The target was bacterial phosphopantetheine adenylyltransferase.

Target sequence: MIALYPGTFDPITNGHFEIIRRASTIFQVLVVGVAISDEKKPLFEHEKRLAMVNEVLNAFSNIEVQPYDGLTIDFAKKIDARVIVRGLRSPADGQYEFELASMNKKLADDIETVFLSSGDQNAFLSSSLIRQIAQEGGDISDFVHPVVHQNLSEVYKK

Starting minibinder: SEEEKLAKKLMEIGEKKLKEKGLENKKGYDYLEKVVDILKERFKNGEDEDYIIKIFEYFMDNAQ

Modelled complex:
Amino acid sequence: MIALYPGTFDPITNGHFEIIRRASTIFQVLVVGVAISDEKKPLFEHEKRLAMVNEVLNAFSNIEVQPYDGLTIDFAKKIDARVIVRGLRSPADGQYEFELASMNKKLADDIETVFLSSGDQNAFLSSSLIRQIAQEGGDISDFVHPVVHQNLSEVYKK
Amino acid sequence: SEEEKLAKKLMEIGEKKLKEKGLENKKGYDYLEKVVDILKERFKNGEDEDYIIKIFEYFMDNAQ
């Protein structure tokens, strides 16, 4: 069974990694989809985001990292994924996440949504928070892979 | 009708969010129309308008 874990990964965080690692033990193949966005101005260009995700995940034999453009649901169909994995960061969003999964089911009957909850230490890690901390000169080494730490340091150097 | 007023409001919100994500194309609009149609039917069946708008905005911000 193929599962899809989609995201922008700008950059990939230890929160993403925890979800990806756990999903890789559940599904035969996990595709990590790195979204292309022409209208969004991400901190890292798509090629750099893809390279960092590949570096972080290179030890996993059953993970495939793929770029994609357009709607995530269309990409899931293209790769024959039966499951989209979402991380739940906060219990407060649970009702809305249920609505989102219900809507996706109505729009693509053959694709299920599976939720994996974040661990307590990773519950509030987001790419935007990590970018903000790094921009302000804060220490992000506990929240990201060393390759991500290096790339963030290079962007924010003088 | 009240359903059509809601549908117009959701379409306006949705078009703005599609532009923000670079998805203002035929597939994006087709997807938006389907979501709006589903939520319009829930409103017709008696669900609260403010709740419907909240779940729509959540979906458009977080949909895959």

Every structure and effect described here came from a computational model, and nothing was measured in the lab.

## Tyr58Lys and Phe59Asn

Tyr58Lys with Phe59Asn, both in the binder's third helix, made binding less likely, by the model. Tyr58 had lain against target Tyr96, Glu97 and Leu100 and hydrogen-bonded to Glu97, whereas lysine kept only Tyr96. Phe59 had covered target Leu100, Met103, Asn104 and Leu107, and asparagine kept only Met103. Polar side chains probably suited this largely greasy surface poorly, and new contacts near the binder's C-terminus did not compensate.

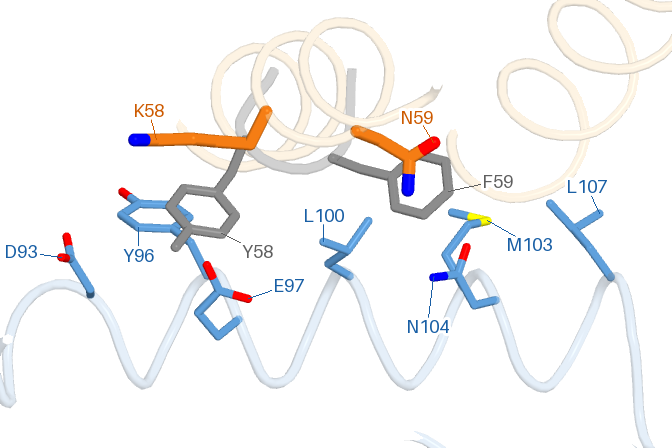
Tyr58Lys and Phe59Asn beside target Tyr96, Glu97, Leu100 and Met103, with old side chains gray, new ones orange and target residues blue. The close-ups each come from a single predicted structure, whose polar contacts are dashed; the text goes by what most predictions agree on, which may be fewer bonds.

## Lys21Val and Phe59Gly

Pairing Lys21Val with Phe59Gly was expected to hurt badly. Position 21, in the binder's first helix, only grazed the target near Ser37 either way. Glycine at 59 left just a faint touch on target Leu100, and binder Tyr58 lost that leucine too. Removing the hydrophobic ring, and putting a flexible glycine in a helix, seemed the likelier cause.

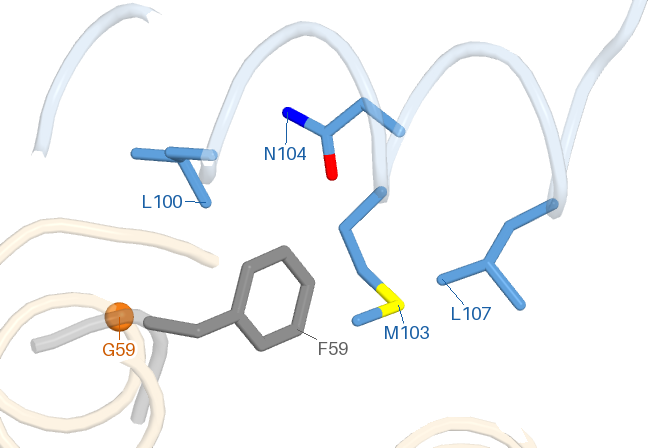
Phe59Gly with target Leu100, Met103, Asn104 and Leu107.

## Leu23Glu and Ile38Val

The model rated the Leu23Glu and Ile38Val mutant less likely to bind. Binder loop position 23 stayed against target Gly70 and added a hydrogen bond to its backbone. In the second helix, valine still reached target Met103 and Lys106. Both edits trimmed hydrophobic surface, but the contacts themselves did not explain the decline.

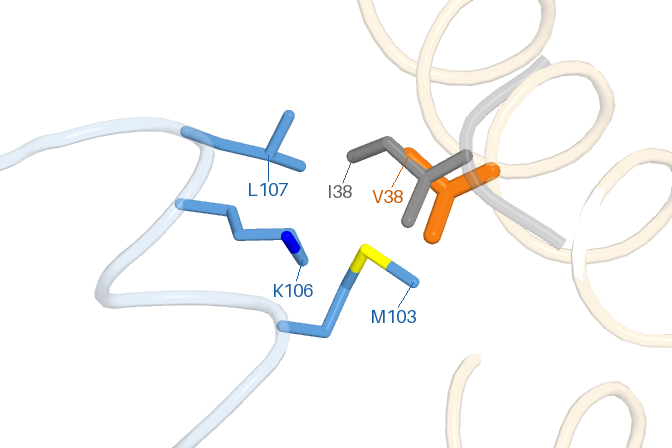
Ile38Val near target Met103, Lys106 and Leu107.

## Ile55Arg and Phe59Ala

Ile55Arg plus Phe59Ala made binding far less likely in the prediction. Ile55 had rested on target Tyr96 and Glu99, a helical turn from binder Phe59. The mutant could not be placed reliably on the target, so its contacts were unknown. Losing neighbouring hydrophobic side chains may have undermined the third helix's binding face.

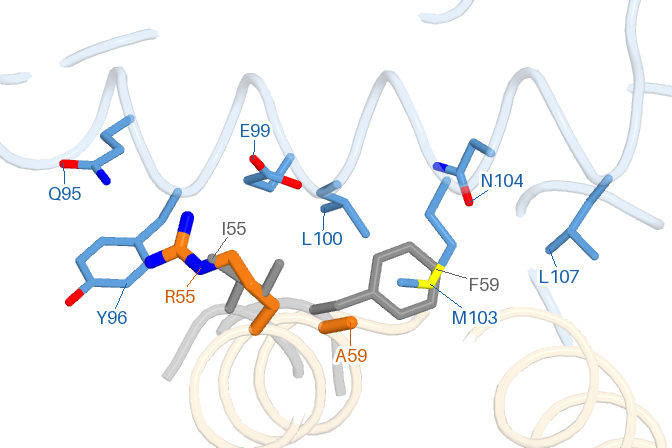
Ile55Arg and Phe59Ala with target Tyr96, Glu99, Leu100 and Met103.

## Leu23Val and Glu24Arg

The loop edits Leu23Val and Glu24Arg were expected to hurt. Valine met target Gly70 as leucine had, and binder position 24 had no lasting contact with either charge. No lost interaction accounted for the result, though a beta-branched valine might have strained the loop.

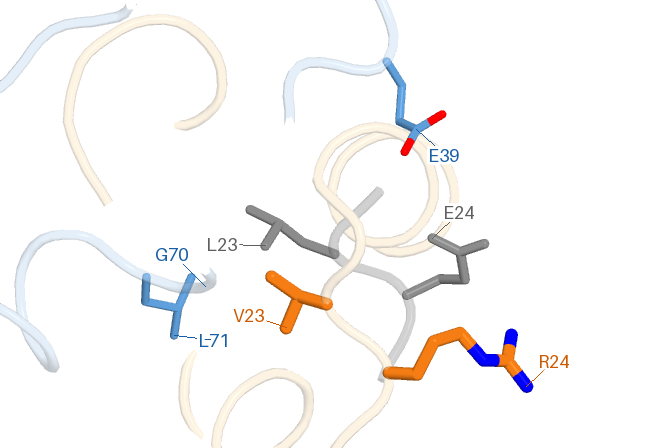
Leu23Val and Glu24Arg near target Glu39, Gly70 and Leu71.

## Lys27Asn and Arg42Met

With Lys27Asn and Arg42Met in its second helix, the binder was much less likely to bind, by the model. Position 27 only brushed target Leu71 and Asp74, before and after. Arg42 had formed a salt bridge with target Glu99, which neutral methionine hardly reached. That loss probably outweighed any relief from removing a positive charge near target Lys106.

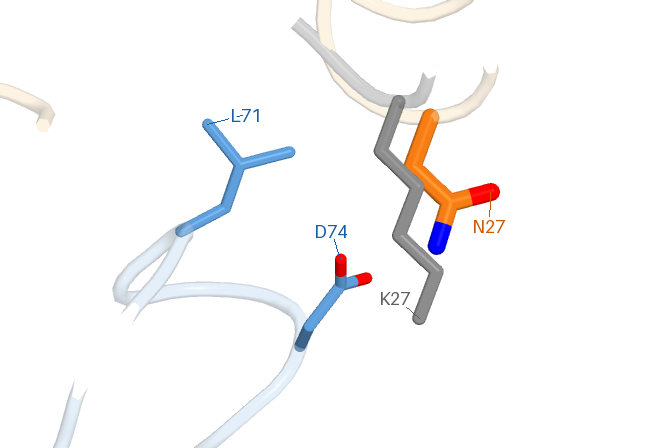
Lys27Asn beside target Leu71 and Asp74.

## Ile55Leu and Gln64Asn

Ile55Leu with Gln64Asn was expected to help, and this mutant replaced the starting sequence as the best design so far. Leu55 kept target Glu99 but left Tyr96. The binder's last residue traded packing against target Thr72 for a hydrogen bond to the backbone of target Ser37.

Nearby, binder Asn62 gained a hydrogen bond to target Arg86 and contact with Leu100, while the second helix gave up some packing. A better-seated C-terminal end was a plausible explanation, but neither edit could be credited alone.

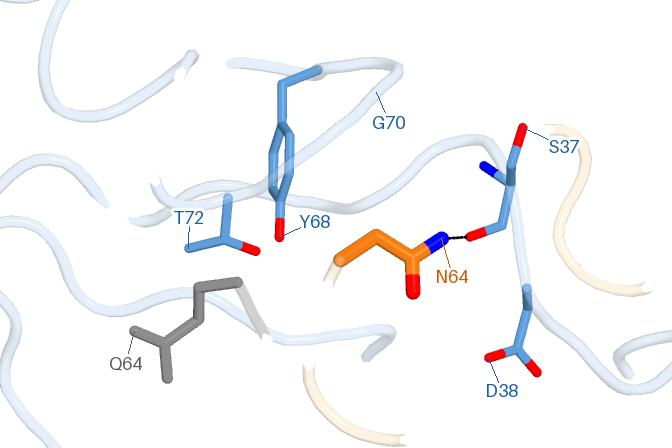
Gln64Asn near target Ser37, Gly70 and Thr72, with the old binder laid onto the new pose.

## Lys21Met and Phe59Ile

Adding Lys21Met and Phe59Ile made binding more likely, by the model, and both were carried forward alongside Leu55 and Asn64. In the preceding design, Lys21 had formed a salt bridge with target Glu39; methionine instead lay against target Lys40. Ile59 held on to target Leu100 and Met103 and dropped Glu99.

The second helix also regained its packing, with binder Tyr31, Ile38 and Leu39 meeting target Ile73, Lys106 and Met103, respectively. A smaller but still hydrophobic residue at 59 may have let both helices settle together.

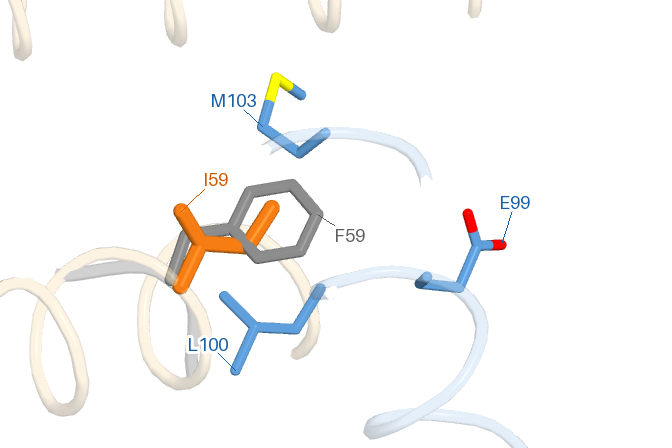
Phe59Ile with target Glu99, Leu100 and Met103.

## Tyr31Trp and Ala63Arg

Tyr31Trp and Ala63Arg together were expected to hurt a great deal. From the second helix, Tyr31 had spanned target Leu71, Ile73 and Leu107, but the larger tryptophan reached only Leu71. In the binder's tail, arginine also leaned on that leucine and lost the backbone hydrogen bond Ala63 had made with target Thr72. Either site may have lacked room for the extra bulk.

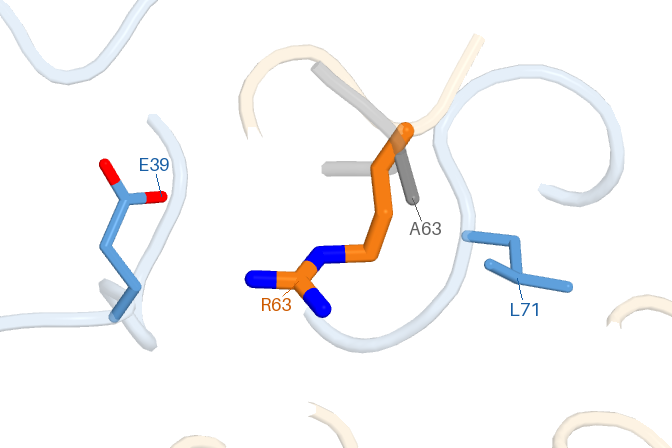
Ala63Arg near target Glu39 and Leu71.

## Leu23Val and Lys34Leu

Predicted binding became less likely with Leu23Val and Lys34Leu. Position 23 still touched target Gly70, and position 34, in the second helix, still touched target Leu107, but binder Ile38 slipped off target Lys106. Leu23Val had now recurred in an unfavorable pair, which cast suspicion on it without isolating it.

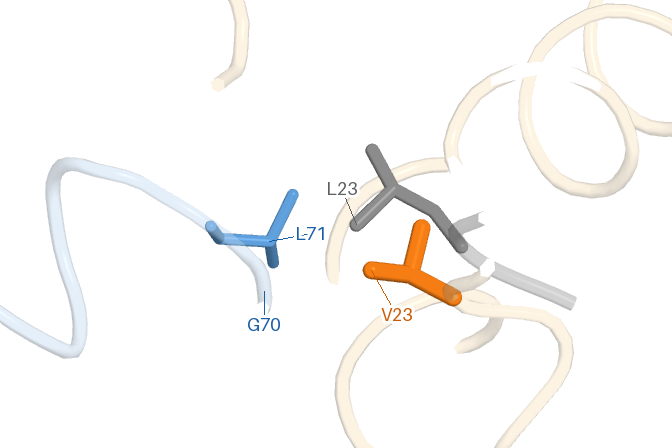
Leu23Val beside target Gly70 and Leu71.

## Lys27Ser and Asn62Val

The Lys27Ser and Asn62Val mutant was less likely to bind, by the model. Position 27 remained at the fringe of target Leu71 and Asp74. At the end of the third helix, valine preserved contact with target Leu100 but lost asparagine's hydrogen bond to target Arg86. Leaving that arginine without its polar partner was the most evident candidate for the cost.

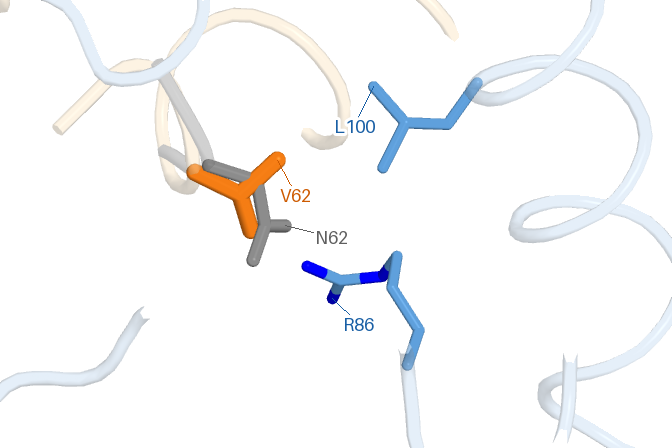
Asn62Val with target Arg86 and Leu100.

## Leu55Phe and Tyr58Gln

Combining Leu55Phe with Tyr58Gln was expected to hurt severely. In the best design so far, Leu55 touched both target Tyr96 and Glu99, and phenylalanine did likewise. Gln58 kept target Tyr96 but lost Leu100 and Glu97, hydrogen bond included. Binder Ile59 also came away from target Leu100, suggesting that the tyrosine ring had helped position its neighbour.

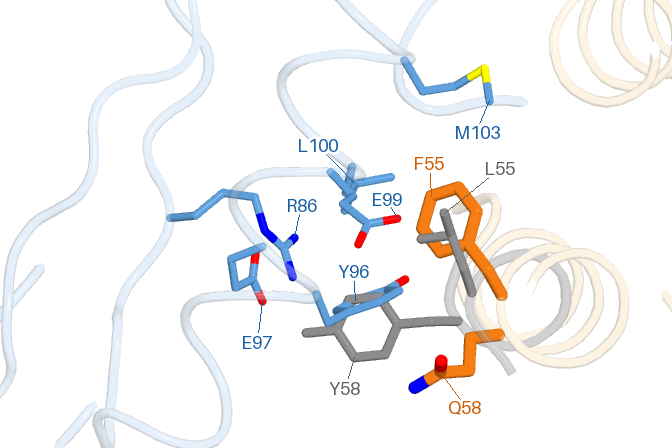
Leu55Phe and Tyr58Gln with target Tyr96, Glu97, Glu99 and Leu100.

## Lys27Tyr and Lys34Trp

Lys27Tyr with Lys34Trp lowered the modelled likelihood of binding. Even tyrosine at 27 scarcely reached the target. Trp34 spread from target Leu107 onto Met103 and Lys106, but binder Tyr31, Ile38 and Leu39 lost target Ile73, Lys106 and Met103, respectively. The large ring seemed to gain its contacts at its neighbours' expense.

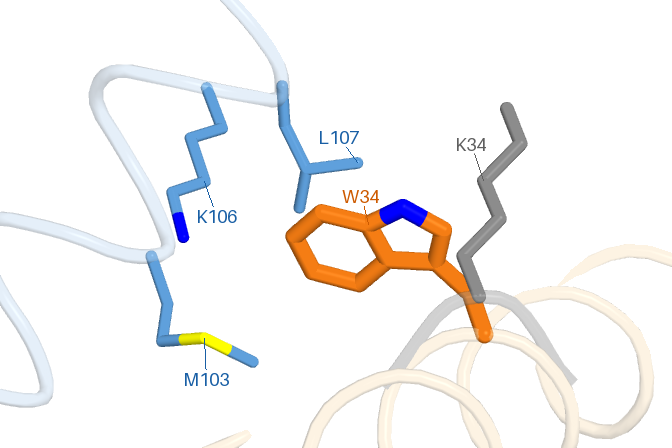
Lys34Trp near target Met103, Lys106 and Leu107.

## Ala63Phe and Asn64Gln

The tail edits Ala63Phe and Asn64Gln left the design far less likely to bind, by the model. Phe63 retained the backbone hydrogen bond with target Thr72 and added packing against Leu71. Asn64, which by now hydrogen-bonded to target Lys40, gave way to a glutamine that met target Ala35 and bonded to the Gly70 backbone. This redirection may have mattered, but it did not clearly explain so large a drop.

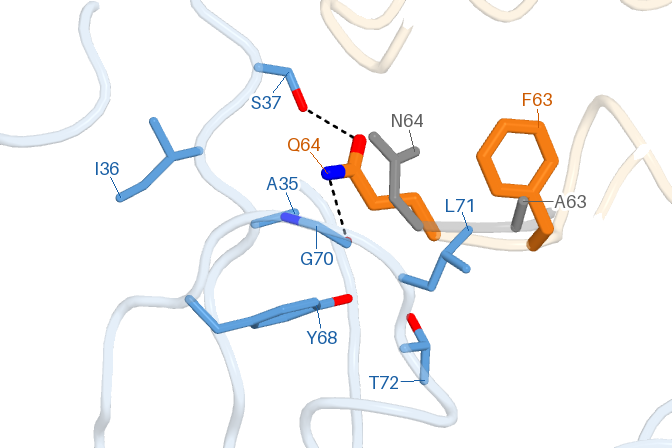
Ala63Phe and Asn64Gln with target Ala35, Gly70, Leu71 and Thr72.

## Arg42Tyr and Tyr58Asn

Arg42Tyr plus Tyr58Asn was expected to hurt greatly. Tyr42 hydrogen-bonded to target Glu99 and Lys106 but could not supply the salt bridge. Asn58 lost target Glu97 and only skimmed Tyr96 and Leu100, and binder Ile59 again lost target Leu100. The missing charge pair and the missing ring at 58 could both have contributed.

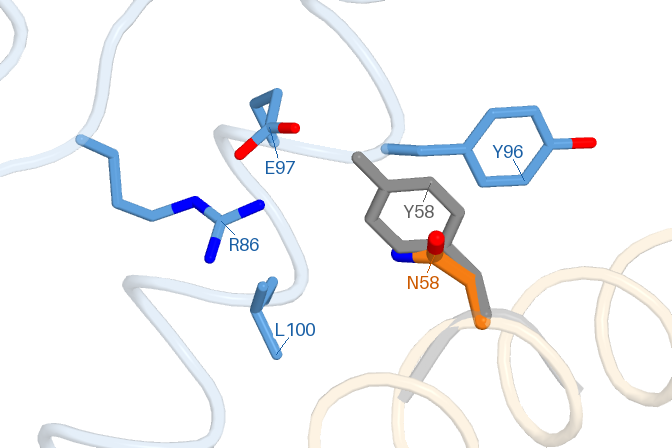
Tyr58Asn with target Arg86, Tyr96, Glu97 and Leu100.

## Gly28Leu and Ala63Ser

By the model, Gly28Leu with Ala63Ser made binding much less likely. Leu28, early in the second helix, pressed against target Leu71, which glycine had hardly touched. Ser63 kept the backbone bond to target Thr72. However, binder Asn62 lost target Leu100, binder Met21 and Asn64 lost target Lys40, and the first helix engaged target Glu39 instead. Added bulk near target Leu71 may have displaced this end of the binder.

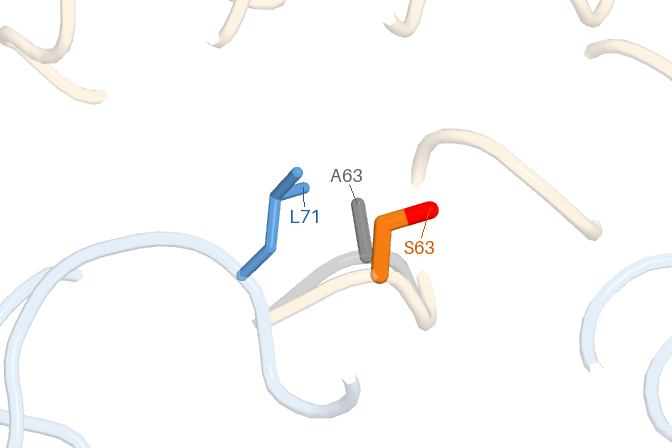
Ala63Ser beside target Leu71.

## Glu20Asn and Lys34Asn

Glu20Asn and Lys34Asn were expected to make little difference and were not kept. Position 20, in the first helix, went from a glancing contact to a backbone hydrogen bond with target Lys40. Asn34 still lay against target Leu107, suggesting that this contact did not require lysine's length or charge.

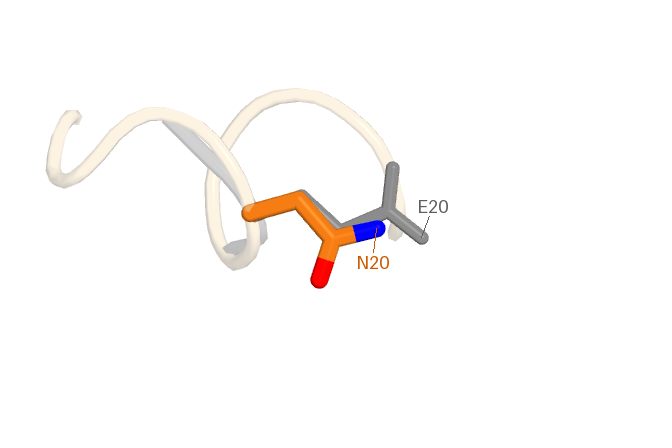
Glu20Asn, with no target residue close enough to be drawn.

## Lys8Glu and Met21Lys

The Lys8Glu and Met21Lys mutant was about as likely to bind as the best design so far, by the model, and did not replace it. Position 8, in the first helix, made no steady contact either way. Lys21 left target Lys40 and only brushed Ser37 and Asp38, while binder Asn64 exchanged its bond to target Lys40 for backbone hydrogen bonds with Tyr68 and Thr72. Restoring lysine at so little cost hinted that Phe59Ile had mattered more than Lys21Met in their shared gain.

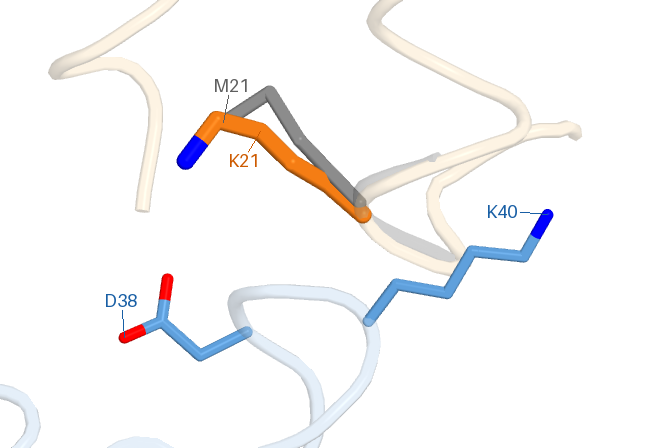
Met21Lys near target Asp38 and Lys40.

## The final design

The overall best design carried Lys21Met, Ile55Leu, Phe59Ile and Gln64Asn. By the model, it was far more likely to bind than the starting design, and its interface was predicted with confidence.

Final sequence: SEEEKLAKKLMEIGEKKLKEMGLENKKGYDYLEKVVDILKERFKNGEDEDYIIKLFEYIMDNAN

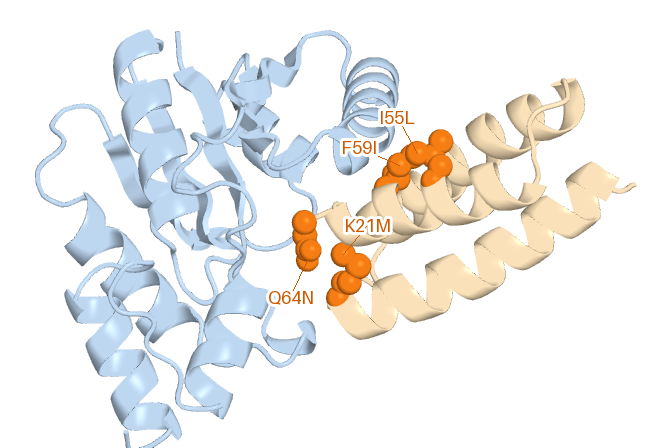
The whole final complex, with the target pale blue, the binder pale orange and the side chains that differ from the start as orange spheres.

## What the predictions favored

Because edits came in pairs, the preferences at single positions remained inferences. The predictions favored a core of medium-sized aliphatic side chains, with binder Val35, Ile38, Leu39 and Ile59 gathered around target Met103, and binder Leu55 against target Tyr96 and Glu99. Position 59 did best with isoleucine, while mutants with glycine, alanine or asparagine there all fell back. Binder Tyr31 extended the hydrophobic contact to target Leu71, Ile73 and Leu107, and binder Leu23 covered target Gly70.

Around that core, the model favored keeping specific polar partners: a positive Arg42 for target Glu99, Asn62 for target Arg86, and Tyr58 to pack on target Tyr96 and Leu100 while hydrogen-bonding to Glu97. Binder Tyr51 bonded to target Gln95 and Glu99 but was never varied. The preferred tail was compact, with Ala63 pairing with the backbone of target Thr72 and asparagine at 64.

Binder positions 8, 20 and 21 appeared more forgiving, as did 34 when it stayed polar. The predictions argued against removing the charge at 42, the ring at 58 or the hydrophobic side chain at 59, and against adding bulk at 28, 31, 34 or 63, where new contacts often came with losses elsewhere.